# A minibinder against the MmcQ-like protein of Flavobacteriales

A phenylalanine set between a proline and an aspartate in a surface loop was the landmark of this site on the target, the MmcQ-like protein from Flavobacteriales. The binder was a helical miniprotein of 74 residues.

Target sequence: MEISEIHQYCLSKKGVQETFPFDNETLVMKVGGKMFLLMSLDTQPVSISVKTDPEWSAELREQHPQITGAYHMNKTHWNSVVCKGLKQDLILKLIDHSYDLILNSLTKKIKEEVLNS

Starting binder: GVEEALEEARAVMAFLKANAGNIRMKFLWMKLYGAYEDYVYDDKEANPEEGKKRLEYLRKTTKETAESIKEILQ

Predicted structure:
């Protein structure tokens, strides 16, 4: 799955904002002001950092060598996903899961604002 | 207090951003940024004990990041 395809898929979700909070090559996708996906635009192979439930995170890491604890983030909740060799359906599920986790972690007021946008 | 912890984290992140050409600074920023947002945007009323854990992690990460910056600049 290519960088542009991941980018467009994220933007299709409700209330998503694209940001570059560190530099022009560090894409952070946010919902309700909170990050659900990070992608470095200057690295190959294409990889994303996404949030997952800890139990699913452990299963994913056991089943897929492309999925590891995000070295540079809280490993308990964030995974690095190298997209090469993974099925597109799995990558989309990981993005959906991260978006939903973050959306459900927002305060009730912010979540309602996002969903009504 | 909480506001002091947030101010310290923001100051360290601003320093890291000002040095954005360094890959080690980028990795430190990613870790601190994640810890900061996990605390700030969390629903603390729903999960007060989780909020306390996230604040403690943010404080620890801020201090470790500042120490790592000093090591990089040596």
């Amino acid at each position: 799955m290519e960088i542009s395809e991941i980018h467009q898929y994220c933007l299709s979700k409700k209330g998503v904002q694209e940001t570059f909070p560190f530099d022009n090559e560090t894409l952070v996708m946010k919902v309700g002001g909170k990050m659900f996906l990070l992608m470095s635009l200057d690295t190959q192979p294409v990889s994303i950092s996404v949030k997952t439930d800890p139990e699913w995170s452990a299963e994913l890491r056991e089943q897929h060598p492309q999925i590891t604890g995000a070295y540079h983030m809280n490993k308990t909740h964030w995974n690095s996903v190298v997209c090469k060799g993974l099925k597109q359906d799995l990558i989309l599920k990981l993005i959906d899961h991260s978006y939903d986790l973050i959306l459900n972690s927002l305060t009730k007021k912010i979540k309602e604002e996002v969903l009504n946008s | 207090g909480v506001e002091e912890a947030l101010e310290e984290a923001r100051a360290v992140m601003a320093f890291l951003k000002a040095n954005a050409g360094n890959i080690r600074m980028k990795f430190l920023w990613m870790k601190l940024y994640g810890a900061y947002e996990d605390y700030v945007y969390d629903d603390k009323e729903a999960n007060p004990e989780e909020g306390k854990k996230r604040l403690e992690y943010l404080r620890k990460t801020t201090k470790e990041t500042a120490e790592s910056i000093k090591e990089i600049l040596q």

Every structure and outcome here came from prediction, and none from a laboratory measurement.

At the start, binder residues K17, A20, K26 and W29 surrounded that phenylalanine, target F22. Helix 2 supplied most of the interface: its F27 and M30 lay against target H72, Y33 and E37 engaged target K30 and M35, and Y41 rested on target G33 and K34. Each trial was made from the best design so far, called the baseline, and compared with it.

## Helix 2 and the loop before it

In trial 1, G34D produced essentially no net change in predicted binding. Binder G34 had only grazed target M35, whereas the aspartate lay against target M73 and W78 and hydrogen-bonded to W78. The binder shifted, adding some packing elsewhere, but its K26 lost hydrogen bonds to target T26 and S40. Gains and losses may have cancelled, and the mutation was not kept.

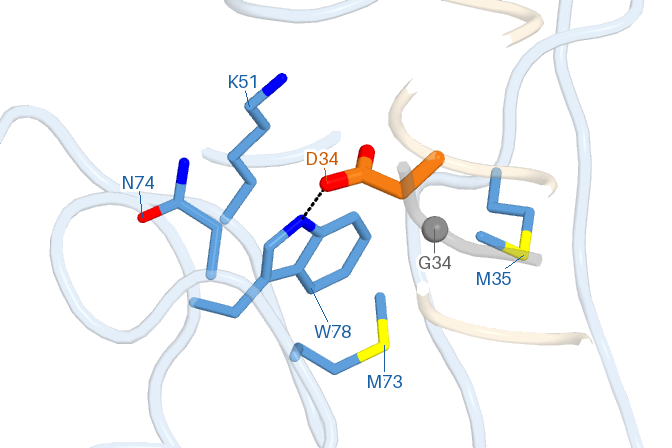
G34D, with the old side chain in gray, the new one in orange, and target M35, K51, M73, N74 and W78 in blue. Dashes in these pictures mark polar contacts in a single prediction; the description keeps to bonds found in a majority of the models.

With A20T, in trial 2, the binder was predicted to bind about as strongly as the baseline. Threonine kept alanine's contact with target F22 and also reached D23, while binder M30 gained target M73. The extra packing brought no evident benefit, so the baseline stood.

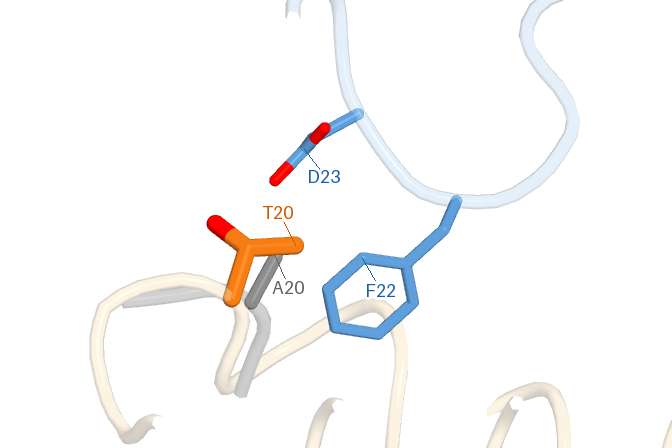
A20T beside target F22 and D23.

Computationally, the M25L binder of trial 3 bound comparably to the baseline. Methionine had only brushed target F22, and leucine made no lasting contact, suggesting a peripheral position. A salt bridge appeared between binder D38 and target K34, but the mutation was not carried forward.

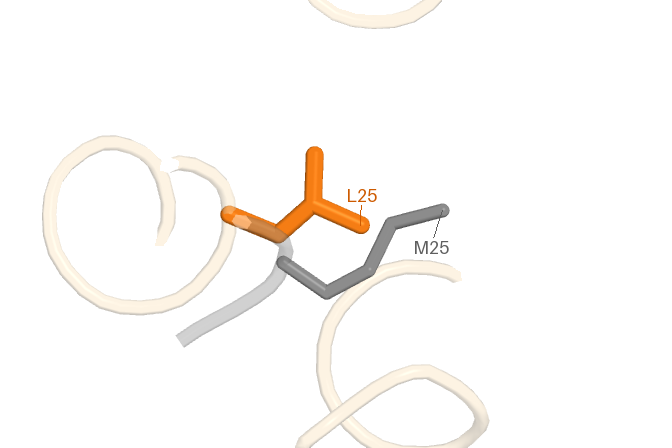
M25L, with no target residue near enough to be drawn.

Predicted affinity for K26R, in trial 4, went down. Binder K26 had lain along target F22 and T26 and hydrogen-bonded to T26 and S40. The variant could not be placed reliably on the target. Since arginine preserves the charge, its broader, flat end group may have fitted these hydroxyls poorly. Lysine stayed.

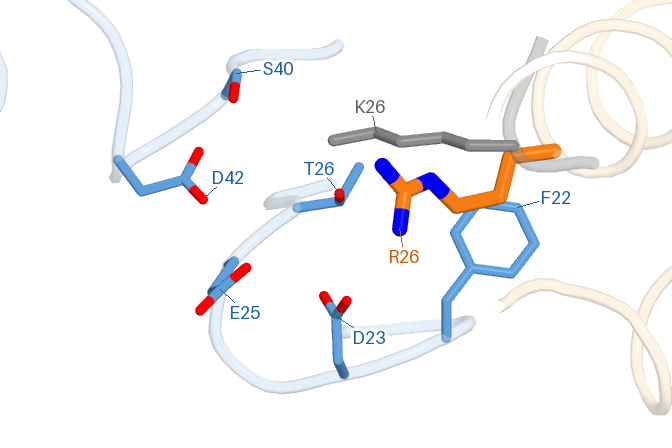
K26R among target F22, D23, E25, T26 and S40.

For trial 5, combining A20W, Y33L and E37L, modelled binding deteriorated. In the baseline, binder A20 touched target F22, Y33 hydrogen-bonded to target K30, and E37 paired with that lysine while bonding to the target M35 backbone. No dependable complex emerged. Removing both polar partners of target K30, or crowding F22 with tryptophan, could have been responsible, and the set was dropped.

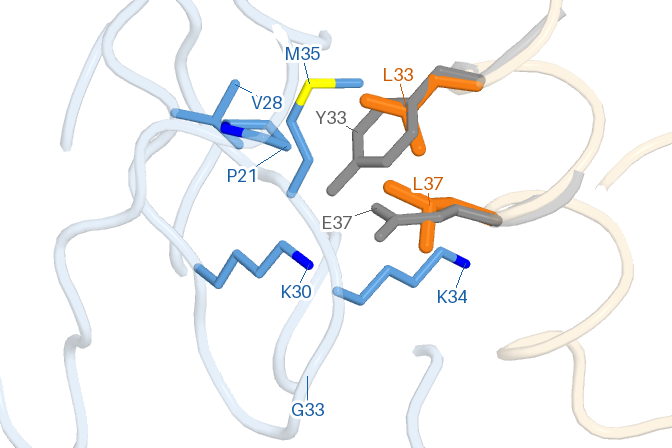
E37L and Y33L, laid onto the earlier design's pose, near target P21, V28, K30, G33, K34 and M35.

## Around target H72 and N74

Introduced into the baseline in trial 6, K31E left predicted binding about where it was. Binder K31 had met target H72 through a hydrogen bond between backbones, and glutamate rested against H72 instead. Tolerance of a charge reversal suggested that side-chain charge mattered little here. The mutation was not kept.

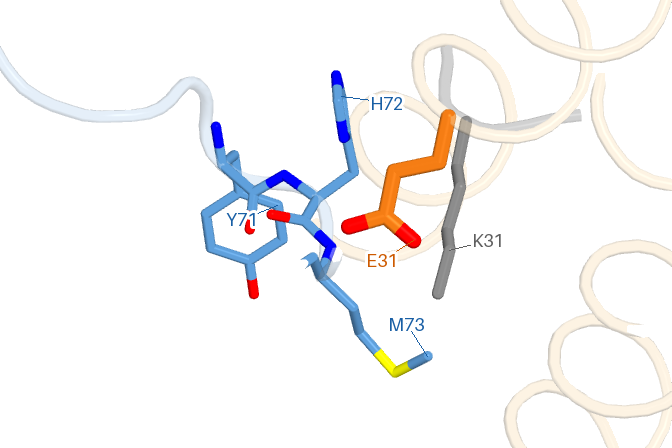
K31E next to target Y71, H72 and M73.

Edited by Y57H in trial 7, the binder was expected to bind about as strongly as before. Both rings, on binder helix 3, only skimmed target N74, so there was probably little to gain or lose. The starting design remained the baseline.

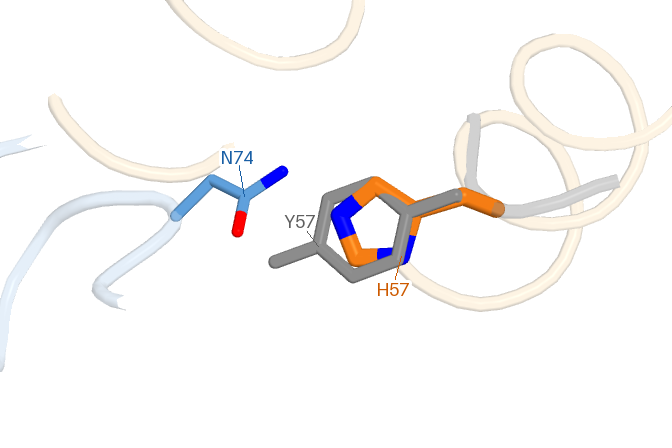
Y57H near target N74.

## Around target P21 and F22

In trial 8, the computed binding of Y33L was comparable to the baseline's. Leucine kept tyrosine's contact with target M35 but lost P21 and the hydrogen bond to K30. Neighbours may have compensated, as binder W29 reached target V28 and binder M30 reached target M35 and S49. Y33L was not kept, but it showed that this mutation alone did not account for trial 5.

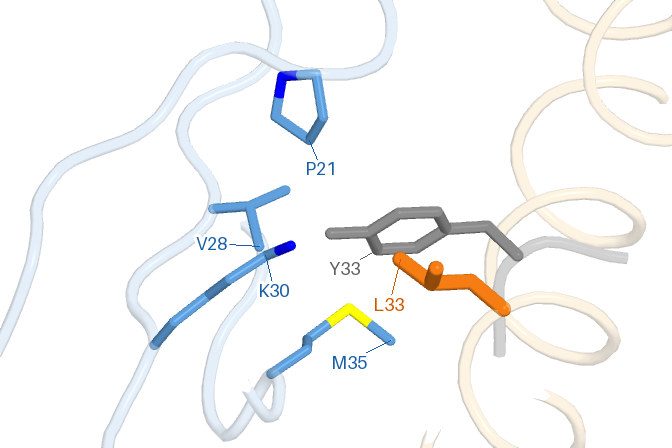
Y33L with target P21, V28, K30 and M35.

Predicted affinity for K17Y, in trial 9, fell. From helix 1, binder K17 had leaned on target F22 and donated a hydrogen bond to the P21 backbone. The variant had no reliable placement, perhaps because a rigid ring could not follow the flexible lysine's path to that carbonyl. Lysine was retained.

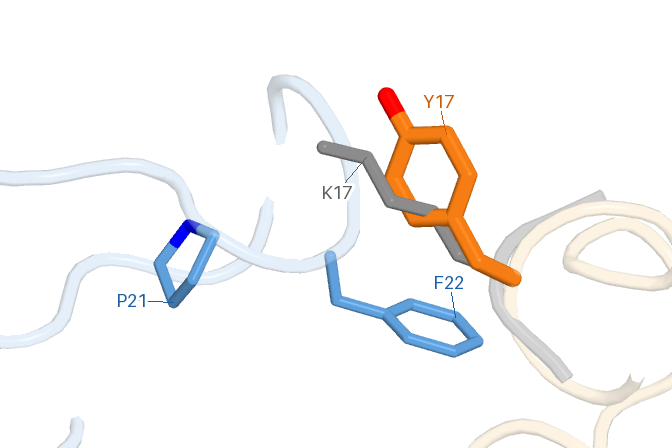
K17Y beside target P21 and F22.

For W29L, in trial 10, modelled binding improved. Tryptophan had covered target P21 and F22, while leucine touched only F22. Binder A20 lost its packing against F22, and binder K26 exchanged packing on target F22 and T26 for a salt bridge with target D23. The smaller hydrophobic side chain may have let the helix settle where that charge pair could form. W29L entered the baseline.

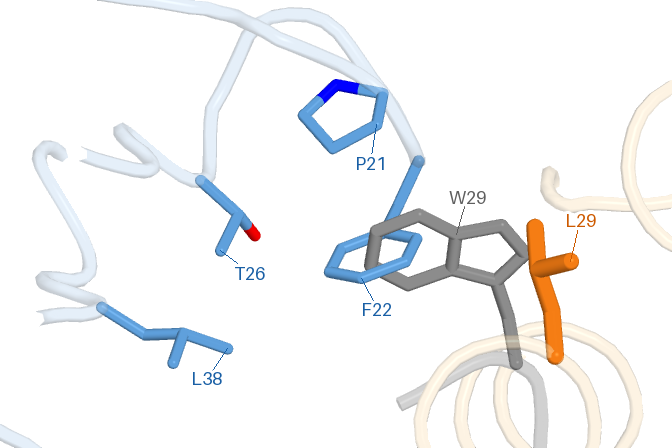
W29L with target P21, F22, T26 and L38.

## The middle of helix 2 and the flanking loops

Introduced into this baseline in trial 11, G34D produced a gain in predicted binding. Where glycine had scarcely reached target M35, aspartate fitted against M35, M73 and W78, with a hydrogen bond to W78, whose ring NH suits a carboxylate. Unlike in trial 1, no contacts were lost elsewhere. The two backgrounds differed only by W29L, so the benefit appeared to depend on that leucine. Both mutations were carried forward.

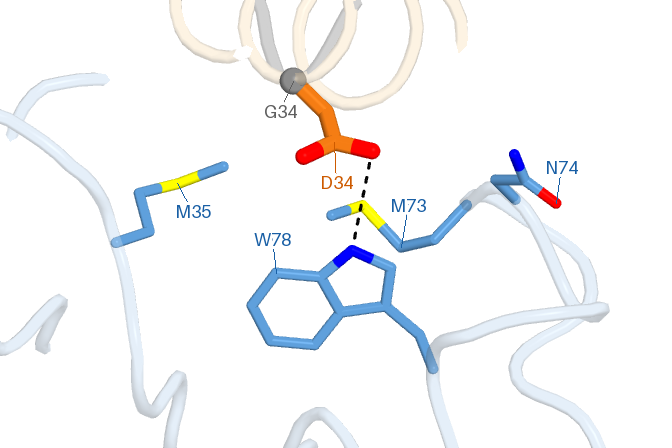
G34D with target M35, M73, N74 and W78.

With D34H, in trial 12, the binder was predicted to bind far less strongly. Histidine preserved the packing on target M35, M73 and W78 and even the hydrogen bond, so local contacts did not explain the drop. Binder D38 did lose its salt bridge to target K51. The larger ring or the missing negative charge may have disturbed the fit to the target's nearby lysines. Aspartate stayed.

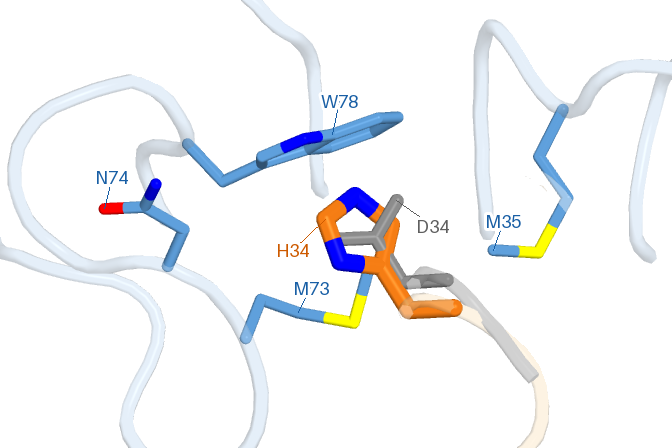
D34H with target M35, M73, N74 and W78.

Computationally, the binder carrying M30N, D38Y and D43Y in trial 13 bound very unfavorably compared with the baseline. Binder M30 had packed against target F22, D38 had bridged target K34 and K51, and D43 had met target T107 and the S105 backbone. The variant gave no trustworthy arrangement. Making a hydrophobic contact polar and removing two acids were plausible costs, but they could not be separated. All three mutations were discarded.

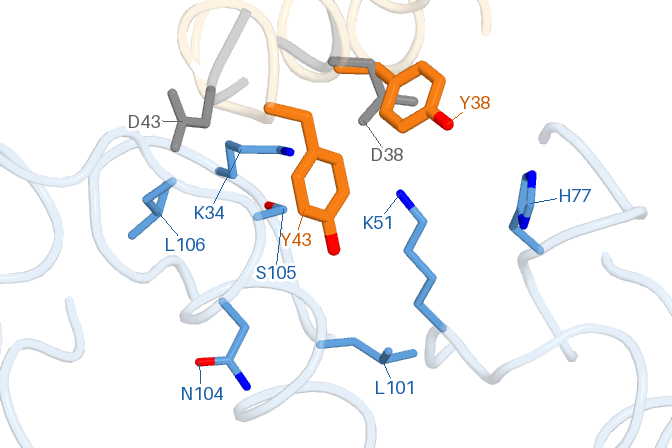
D38Y and D43Y, laid onto the earlier design's pose, near target K34, K51, H77, L101, N104, S105 and L106.

Predicted affinity for the combination of A20T, M30I and G51A, in trial 14, went up. Binder A20 had by now only a glancing contact with target F22, and threonine hydrogen-bonded to that residue's backbone. Isoleucine kept methionine's contact with target F22 and added H72 and M73, spanning two target loops. Binder position 51 made no steady contact before or after, though alanine generally stabilizes a helix relative to glycine. No mutation could be credited individually, and A20T alone had been neutral in the starting design. All three joined the baseline.

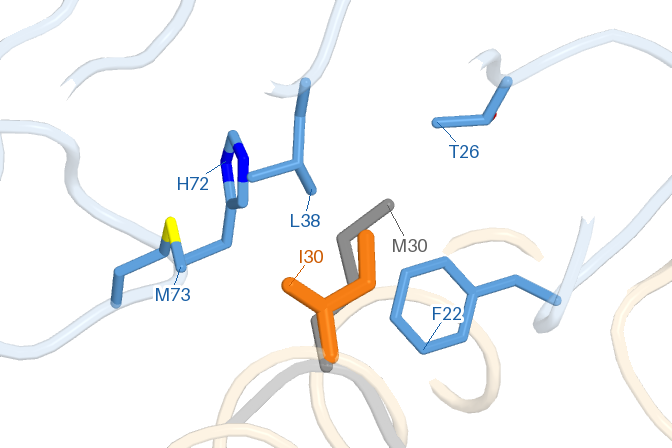
M30I among target F22, T26, L38, H72 and M73.

## The end of helix 2 and the loop after it

For Y33V, in trial 15, modelled binding weakened. Valine still touched target F22 and M35 but lost tyrosine's packing on P21 and K30 and its hydrogen bond to K30. Binder I30 also lost target H72. Leucine had given up the same hydrogen bond without penalty in trial 8, so valine's shorter reach, its poorer helix propensity or the changed background may have mattered. Tyrosine stayed.

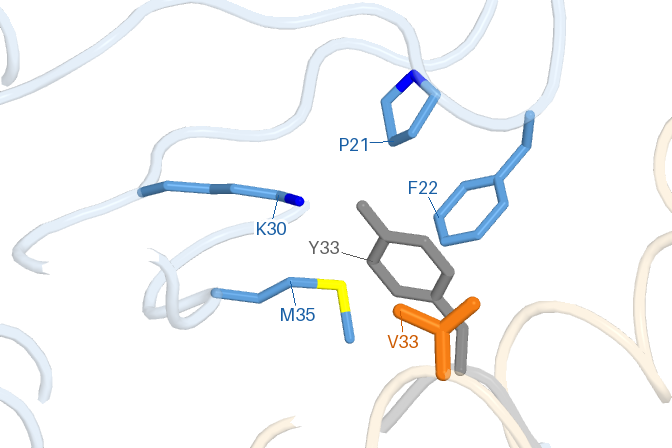
Y33V with target P21, F22, K30 and M35.

Introduced together in trial 16, Y33W, E37D and D43S produced a large loss in predicted binding. Binder Y33 and E37 had jointly held target K30, with E37 also reaching target K34 and the M35 backbone, while binder D43 sat at target S105 and T107. The variant could not be positioned with confidence. Tryptophan may have been too bulky or aspartate too short, and a cost from serine could not be excluded. The set was dropped.

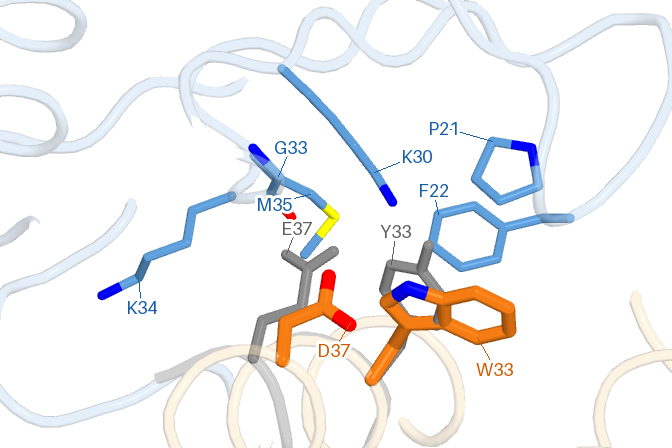
Y33W and E37D near target P21, F22, K30, G33, K34 and M35.

With D42V, in trial 17, the binder was expected to bind less strongly. Binder D42 had lain just within reach of target K34, S105 and T107, and valine grazed only the latter two. The cost seemed indirect: binder D43 lost its backbone hydrogen bond to target S105, and binder R54 came close to the likewise positive target K34. The aspartate may have shaped the loop and offset those charges. The baseline was unchanged.

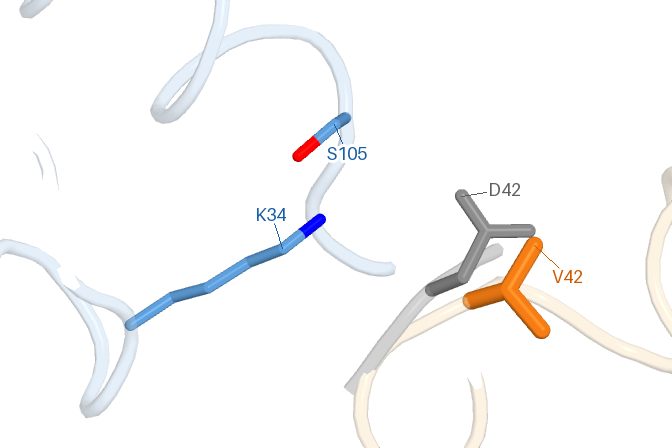
D42V near target K34 and S105.

## The whole interface

The best design was that of trial 14, carrying A20T, W29L, M30I, G34D and G51A. Its predicted binding was far better than that of the starting design, and its interface was modelled with confidence.

Final binder: GVEEALEEARAVMAFLKANTGNIRMKFLLIKLYDAYEDYVYDDKEANPEEAKKRLEYLRKTTKETAESIKEILQ

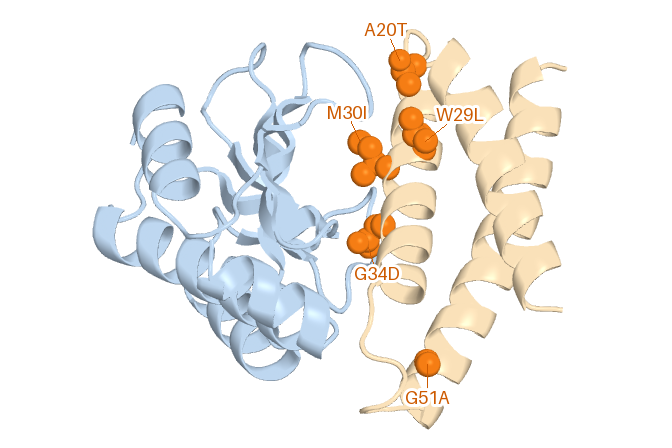
The final complex, with the target in pale blue, the binder in pale orange and side chains that differ from the start as orange spheres.

The predictions favored a helix with medium-sized hydrophobic side chains, binder L29 and I30, against target F22, while I30 and F27 met the target loop around H72. Polar groups bordered this patch: binder K17 and T20 bonded to the backbone of target P21 and F22, and binder K26 reached target D23 and T26. Further along, the favored design placed Y33 and E37 at target K30, a small acid, D34, at target W78, and D38 between target K34 and K51. Binder Y41 covered target G33 and K34, and the acidic D42–D43 loop lay by target S105 and T107.

Binder positions 25, 31 and 57 were indifferent to the substitutions tried. The predictions disfavored tyrosine at binder position 17, arginine at 26, valine at 33 or 42 and especially histidine at 34, as well as every combination tried that replaced E37 or D38, the acids facing the target's lysines.